# An antibody Fv against a YlxR family protein

The surface in question was mostly helical, with a few adjoining loops, and it mixed charged side chains with small nonpolar patches. It belonged to a YlxR family protein from a Clostridiaceae bacterium, possibly just one domain, and the binder covering it was an antibody Fv.

Target sequence: MCVACKTRKDKSELLRVVLMPDGRTEIDPSGKMPGRGAYVCKDDKCIAQALKANQLQRGLKTQVDADTMDRLKSIEITEEQR

Starting binder: VH: EVQLEQSGAELMKPGASVKISCKATGYTSRRQYFEWIKQRPGHSLEWIGEIVTNVGLIYYNEKVKGKVTFTADASSNTAYMQLSSLTSEDSAVYYCARYALSAEYWGQGTTLTVSS VL: DIELTQSPATLSVTPGDSVSLSCRASQSVGSNLHWYQQKSHESPRLLIKYATKLLSGIPSRFSGSGSGTDFTLSINSVETEDFGVYFCQQSSGTTDTFGGGTKLDIK

Co-folded model of the target and the binder:
Amino acid sequence: MCVACKTRKDKSELLRVVLMPDGRTEIDPSGKMPGRGAYVCKDDKCIAQALKANQLQRGLKTQVDADTMDRLKSIEITEEQR
Amino acid sequence: EVQLEQSGAELMKPGASVKISCKATGYTSRRQYFEWIKQRPGHSLEWIGEIVTNVGLIYYNEKVKGKVTFTADASSNTAYMQLSSLTSEDSAVYYCARYALSAEYWGQGTTLTVSS
Amino acid sequence: DIELTQSPATLSVTPGDSVSLSCRASQSVGSNLHWYQQKSHESPRLLIKYATKLLSGIPSRFSGSGSGTDFTLSINSVETEDFGVYFCQQSSGTTDTFGGGTKLDIK
């Protein structure tokens, strides 16, 4: 389920952000990294909304690392990359 | 390198409207985040709101609803803030800013003076 | 809105002193707290993001600590270029807020 629009989607349509066992957060393109995950649509509007409302932090129950937040702000999503 | 260039100082009468621009240069991402901040003389900074271009997301501080309208032109990387029904309480320096990548950028500020 | 209370309002020091500036939030903001410096007639400048992350190009004598509701900006061995006003800002919700500022003056 996307933390922004609250819509259930196939995992291929979702971007996973993971809280790893060592306490770091990462963008997880494989979906296989160990840890708690939060999901947002591979969509510019959902990503921007999730960043503004700290919806990933709520889903992960922790703060997202500054570097991970910066990468999410700059990430480019196209129709072909969904 | 990103730079934010704001429109020049404005001297306005009460009741008028004004539109302040903020042009970003040196940026290539299609999602652009523009923050607007007000600072009255001798006061702290006040967040007015945010516009995220390309996707049309707008967030206003509740205190400025009805006063402020954000627009943008994504093709020119320019954000606009319009203030309506001006009063002396609108006299301030207005900044645009953005949080991007590993650095933060601020415009030079636009001074608005509202006097009869 | 989340209120940010900065203290002291003014802090007078001699260059070489070490100082700590306080910012307290009315409710938890996690680590979504940022520190700015503003000198007279200039735009604000970000020093520290997410409570503790020092921006590139900011002198290492600046540091930030805290989480939740209590935050500190520390300046180890103040230099003359550090005088100005310091603001904290939170970005925990959809409405950002700034603290009232702490003015750092030369004694």

All structures here came from a model, and all binding effects were predicted by scoring them, not measured.

Binder residues carry HC or LC, for heavy or light chain, and are numbered sequentially along each chain rather than by an antibody scheme. Residues without a prefix are the target's. A script chose the replacements, and each mutant was made from and compared with the reference, the best design up to that point.

## HC R31N + LC Y50V

This mutant ranked far lower than the starting design. HC R31, in CDR-H1, had packed against D44 and I47, formed a salt bridge with D44 and hydrogen-bonded to the backbone of L72, K73 and I75. LC Y50, in CDR-L2, had rested on A66 and M69. The model could not place the mutant reliably, but neutral asparagine and small valine probably lacked the reach for those jobs.

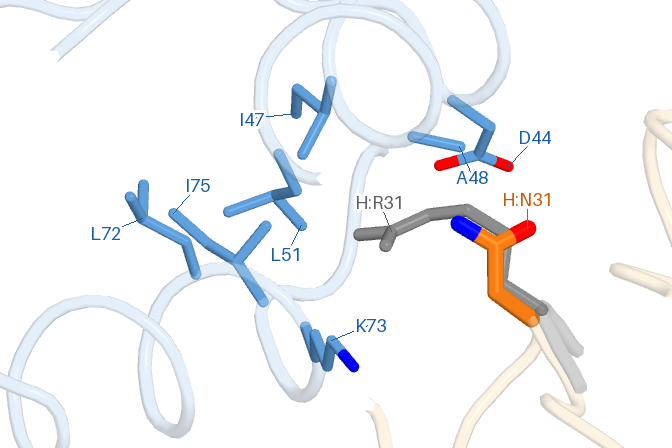
HC R31N near D44, I47, L72, K73 and I75, with the old side chain gray, the new one orange and target residues blue. Each close-up shows one of several predicted models, with close polar atoms joined by dashes; some don't hold up in repeat predictions, and the text doesn't count them.

## HC R30V + LC D96E

These replacements were predicted to impair binding. HC R30 had formed salt bridges with D44 and E76, which valine cannot do. LC D96, in CDR-L3, had paired with K52, and glutamate retained its charge. That made the arginine the likelier cause, although the mutant's pose was too uncertain to check.

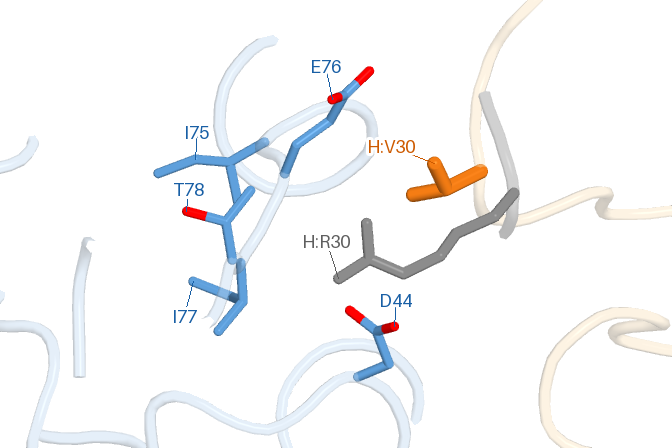
HC R30V beside target residues D44, E76 and I77.

## HC E50R + LC G93N

By the score, this pair was far inferior. HC E50, in CDR-H2, had formed a salt bridge with K52, while LC G93 only grazed K52 and N54. No dependable structure emerged. Reversing the charge beside a lysine plausibly turned attraction into repulsion.

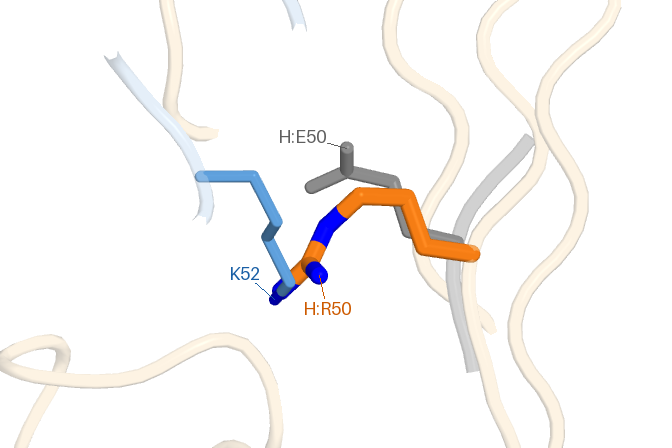
HC E50R near K52, with the mutant laid onto the earlier design's pose.

## HC L57E + HC Y99E

The mutant ranked lower. HC L57 had lain across K45, A48 and Q49 on a target helix, and HC Y99, in CDR-H3, had brushed K73. An acid near each lysine might look attractive, but lysine also offers a hydrocarbon stem, and losing nonpolar packing may have cost more. The model left the new contacts unresolved.

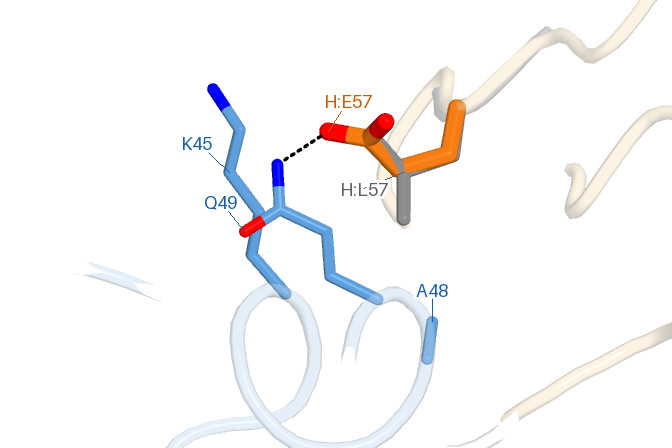
HC L57E next to K45, A48 and Q49.

## HC L57R + HC Y59N

Predicted binding was greatly impaired. This mutant gave up both the leucine on the helix and HC Y59, which had packed against K52, and it found no convincing pose. With either charge now tried at HC 57, I would infer a preference for a nonpolar group there, though neither test changed that position alone.

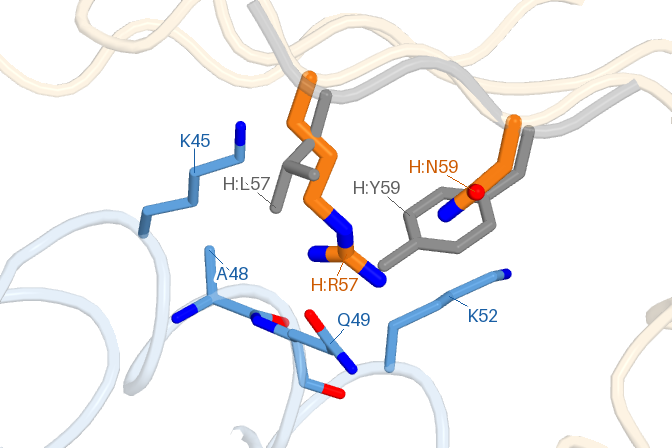
HC L57R + HC Y59N near K45, A48, Q49 and K52, with the mutant laid onto the earlier design's pose.

## HC V52A + LC Y50Q

Together these ranked far below the reference. HC V52 had covered A48, and LC Y50 had covered A66 and M69. A target alanine barely protrudes, so the binder must supply the bulk. Trimming the valine and removing the ring may have left gaps, but the mutant's placement was uncertain.

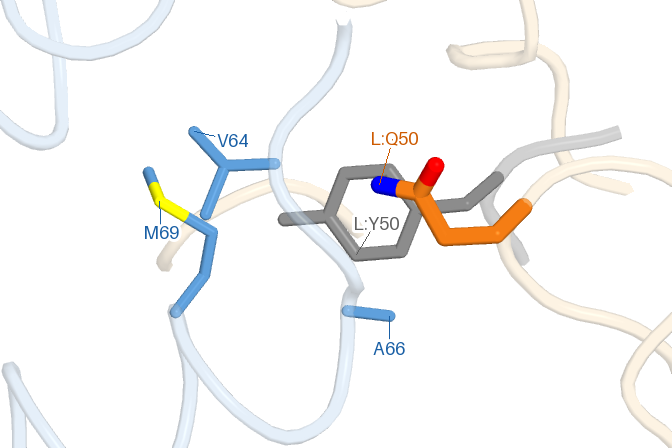
LC Y50Q facing V64, A66 and M69.

## HC R30L + HC V55G + LC S92I

This triple mutant was far inferior by the score. Leucine removed the charge that paired with D44 and E76, and glycine removed the side chain that packed on D44 and K45. LC S92 had bonded to N54 through its backbone, which isoleucine could in principle still do. Without a trustworthy pose, the heavy-chain losses were only the more obvious suspects.

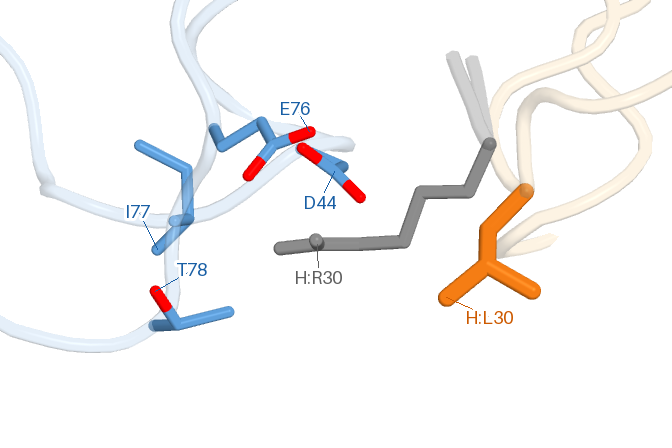
HC R30L among D44, E76 and I77.

## HC V55I + LC S31Q + LC S92W

This triple mutant ranked far higher and became the reference. LC W92 kept the backbone hydrogen bond to N54, added one to R58, and packed against N54, Q57 and R58. A broad indole ring suits the flat ends and long stems of such polar side chains. Nearby, LC N32 gained a hydrogen bond to Q57, and the backbone of LC T94 gained one to K52.

LC Q31 engaged Q63 as serine had, and HC I55 kept the packing on D44 but not on K45. Tryptophan was thus the likeliest contributor, though all three replacements were carried forward together.

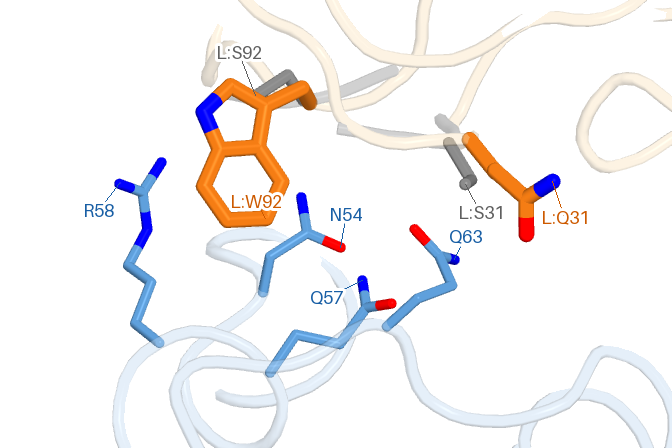
LC S92W + LC S31Q with N54, Q57, R58 and Q63.

## HC Y59Q + LC N32D

Against the new reference, these were predicted to impair binding severely. HC Y59 had packed on K52, and LC N32, in CDR-L1, had hydrogen-bonded to Q57 and Q63. Glutamine lacks the ring, and aspartate accepts hydrogen bonds but cannot donate as asparagine does. Either might have mattered, and the model settled on no clear arrangement.

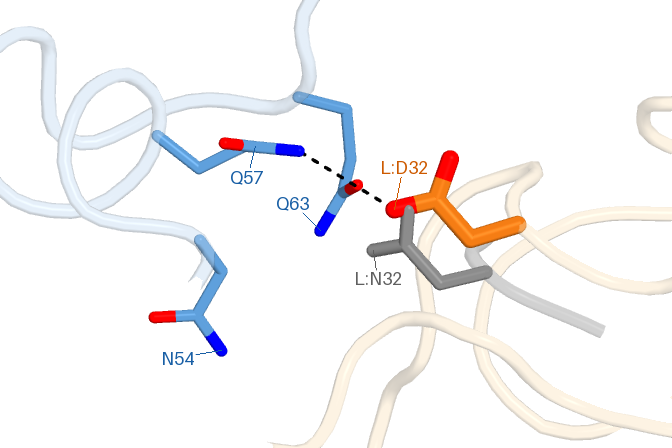
LC N32D near N54, Q57 and Q63.

## HC S29T + LC W92Y

The ranking fell a long way. LC Y92 kept the backbone bond to N54, but lost the one to R58 and the packing on N54, Q57 and R58. HC T29 packed on E76, which serine had hardly reached, and HC I55 picked up K45. Those gains evidently did not compensate, suggesting that tyrosine was a poor substitute for the larger ring.

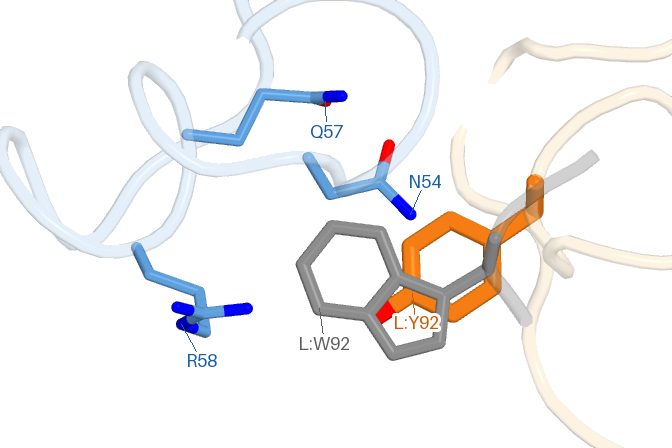
LC W92Y beside N54, Q57 and R58.

## HC S29A + LC N32R + LC D96E

This combination was inferior by the score. HC A29 remained marginal to E76, and LC E96 preserved the salt bridge with K52. LC R32, however, bonded to N54 instead of Q57 and Q63. LC S91 lost its backbone bond to N54, and LC W92 lost its hold on R58. The long arginine may have disturbed its neighbours.

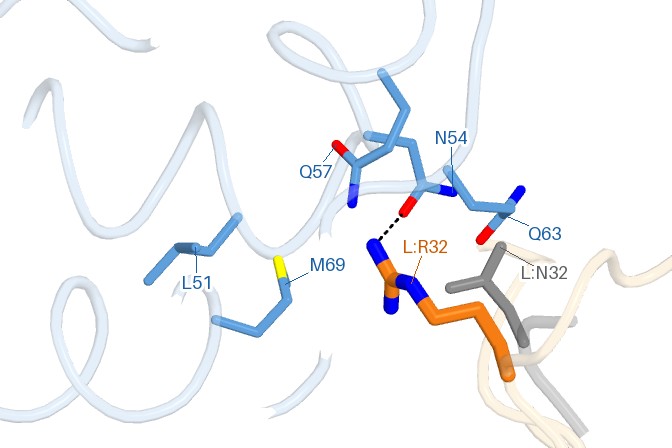
LC N32R among N54, Q57 and Q63.

## HC I55E + LC G30T

Here the mutant ranked far lower. HC I55 had packed on D44, so glutamate would probably have set one negative charge against another. LC G30 had only skimmed Q63, and with no reliable pose, the threonine's part stayed unknown.

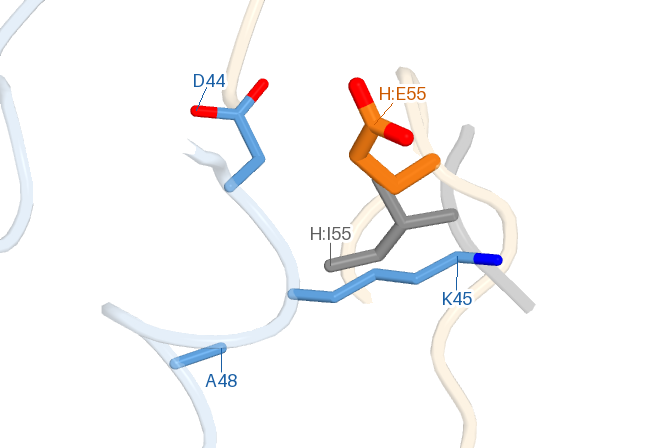
HC I55E close to D44, K45 and A48.

## HC R30K + HC L57K + LC D96S

A large impairment of binding was predicted, and the structure was uncertain. Lysine kept the charge of HC R30, the partner of D44, but not its forked hydrogen-bonding head. HC L57K put a charge where leucine had packed on K45 and A48, and LC D96S removed an acid paired with K52. Any of these could have contributed.

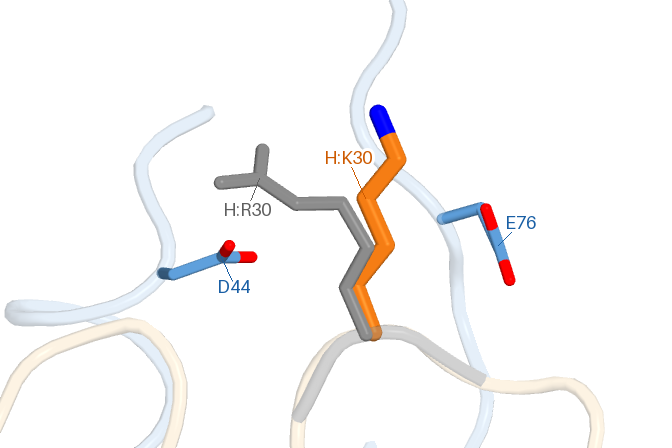
HC R30K with D44 and E76.

## HC R31T + LC Y50W

The score marked this mutant as far inferior, and it could not be positioned with confidence. Threonine was presumably too short to link D44 with the backbone of K73 and I75 as arginine had. That loss obscured whether tryptophan could replace tyrosine on A66 and M69.

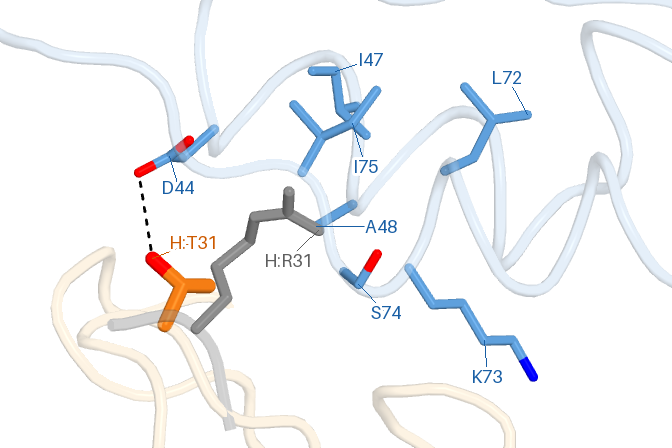
HC R31T near D44, I47, K73 and I75.

## LC G93S + LC T94V

This mutant ranked higher and took over as the reference. LC V94 kept the backbone hydrogen bond to K52 and added packing on K52 and A53. Valine resembles threonine in shape, with a methyl in place of the hydroxyl, which likely suited a lysine stem and an alanine. LC S93 made only glancing contact with K52, though it could have influenced the loop's shape.

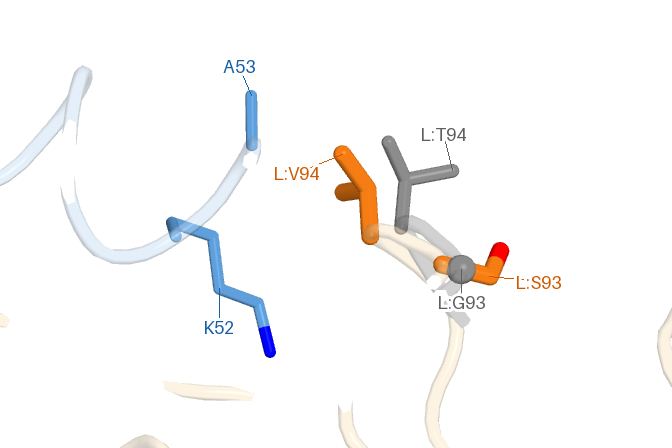
LC T94V + LC G93S next to K52 and A53.

## HC S29T + HC R31L + LC W92Y

These three were predicted to impair binding greatly. HC L31 still packed on D44, but lost the salt bridge, the contact with I47 and the bonds to the backbone of L72, K73 and I75. LC Y92 held only N54, and HC T29 had no steady partner. HC R30 also lost its backbone bond to E76, and LC V94 its packing on K52, so the damage appeared to span both chains.

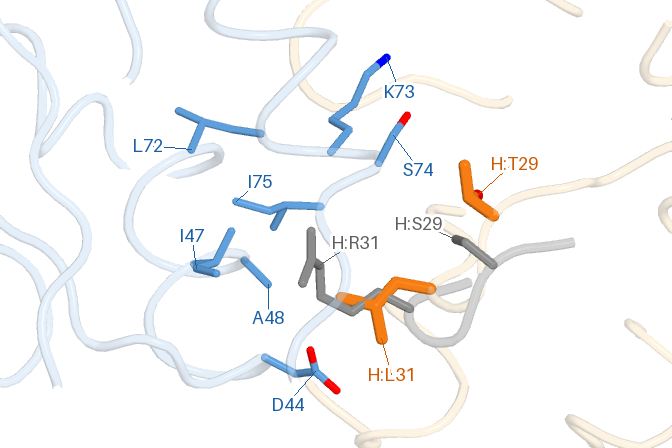
HC R31L + HC S29T with D44, I47, L72, K73 and I75.

## LC G30L + LC S91T

The pair proved superior by the score and was kept. Where glycine had scarcely met Q63, LC L30 packed on both T62 and Q63 in a target loop. LC T91 maintained the backbone bond to N54. The added surface probably explained the gain, although leucine was not tested alone.

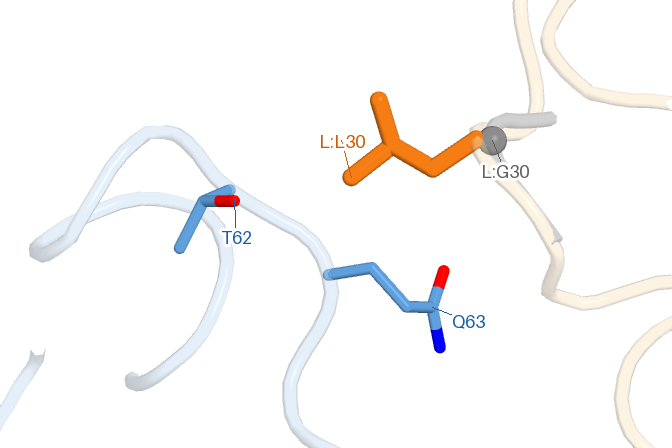
LC G30L against T62 and Q63.

## What this target wants from a binder

That last mutant was the best overall, ranking far higher than the start with a confidently modelled interface. It carried HC V55I + LC G30L + LC S31Q + LC S91T + LC S92W + LC G93S + LC T94V.

Final binder: VH: EVQLEQSGAELMKPGASVKISCKATGYTSRRQYFEWIKQRPGHSLEWIGEIVTNIGLIYYNEKVKGKVTFTADASSNTAYMQLSSLTSEDSAVYYCARYALSAEYWGQGTTLTVSS VL: DIELTQSPATLSVTPGDSVSLSCRASQSVLQNLHWYQQKSHESPRLLIKYATKLLSGIPSRFSGSGSGTDFTLSINSVETEDFGVYFCQQTWSVTDTFGGGTKLDIK

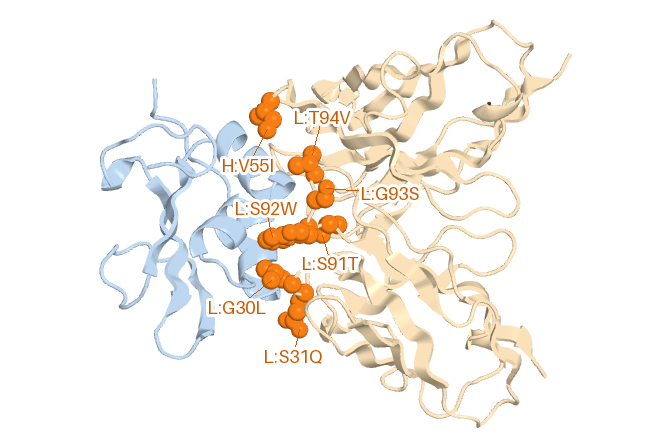
The final complex, with the target pale blue, the binder pale orange and side chains that differ from the start as orange spheres.

Every mutant combined replacements, so preferences at single positions remain inferences. On the heavy chain, the predictions favored arginines at HC 30 and HC 31, pairing with D44 and bonding to the backbone from L72 to I77. They favored nonpolar side chains at HC 55 and HC 57 against D44, K45 and A48. Around K52, the preferred design had aromatic HC W47 and HC Y59, nonpolar LC V94 and acidic LC D96.

On the light chain, they favored tryptophan at LC 92 across N54, Q57 and R58, asparagine at LC 32 for Q57 and Q63, and leucine at LC 30 on T62 and Q63. LC Y50 stayed on A66 and M69, while LC K49 and LC K53, never varied, met the acidic D67 and D70 patch.

The predictions disfavored replacing either arginine, shrinking the aromatic rings, introducing charges at HC 55, HC 57 or LC 32, and reversing the charge at HC 50. What they rewarded, it seems, was extra packing with the charged anchors and backbone hydrogen bonds left in place.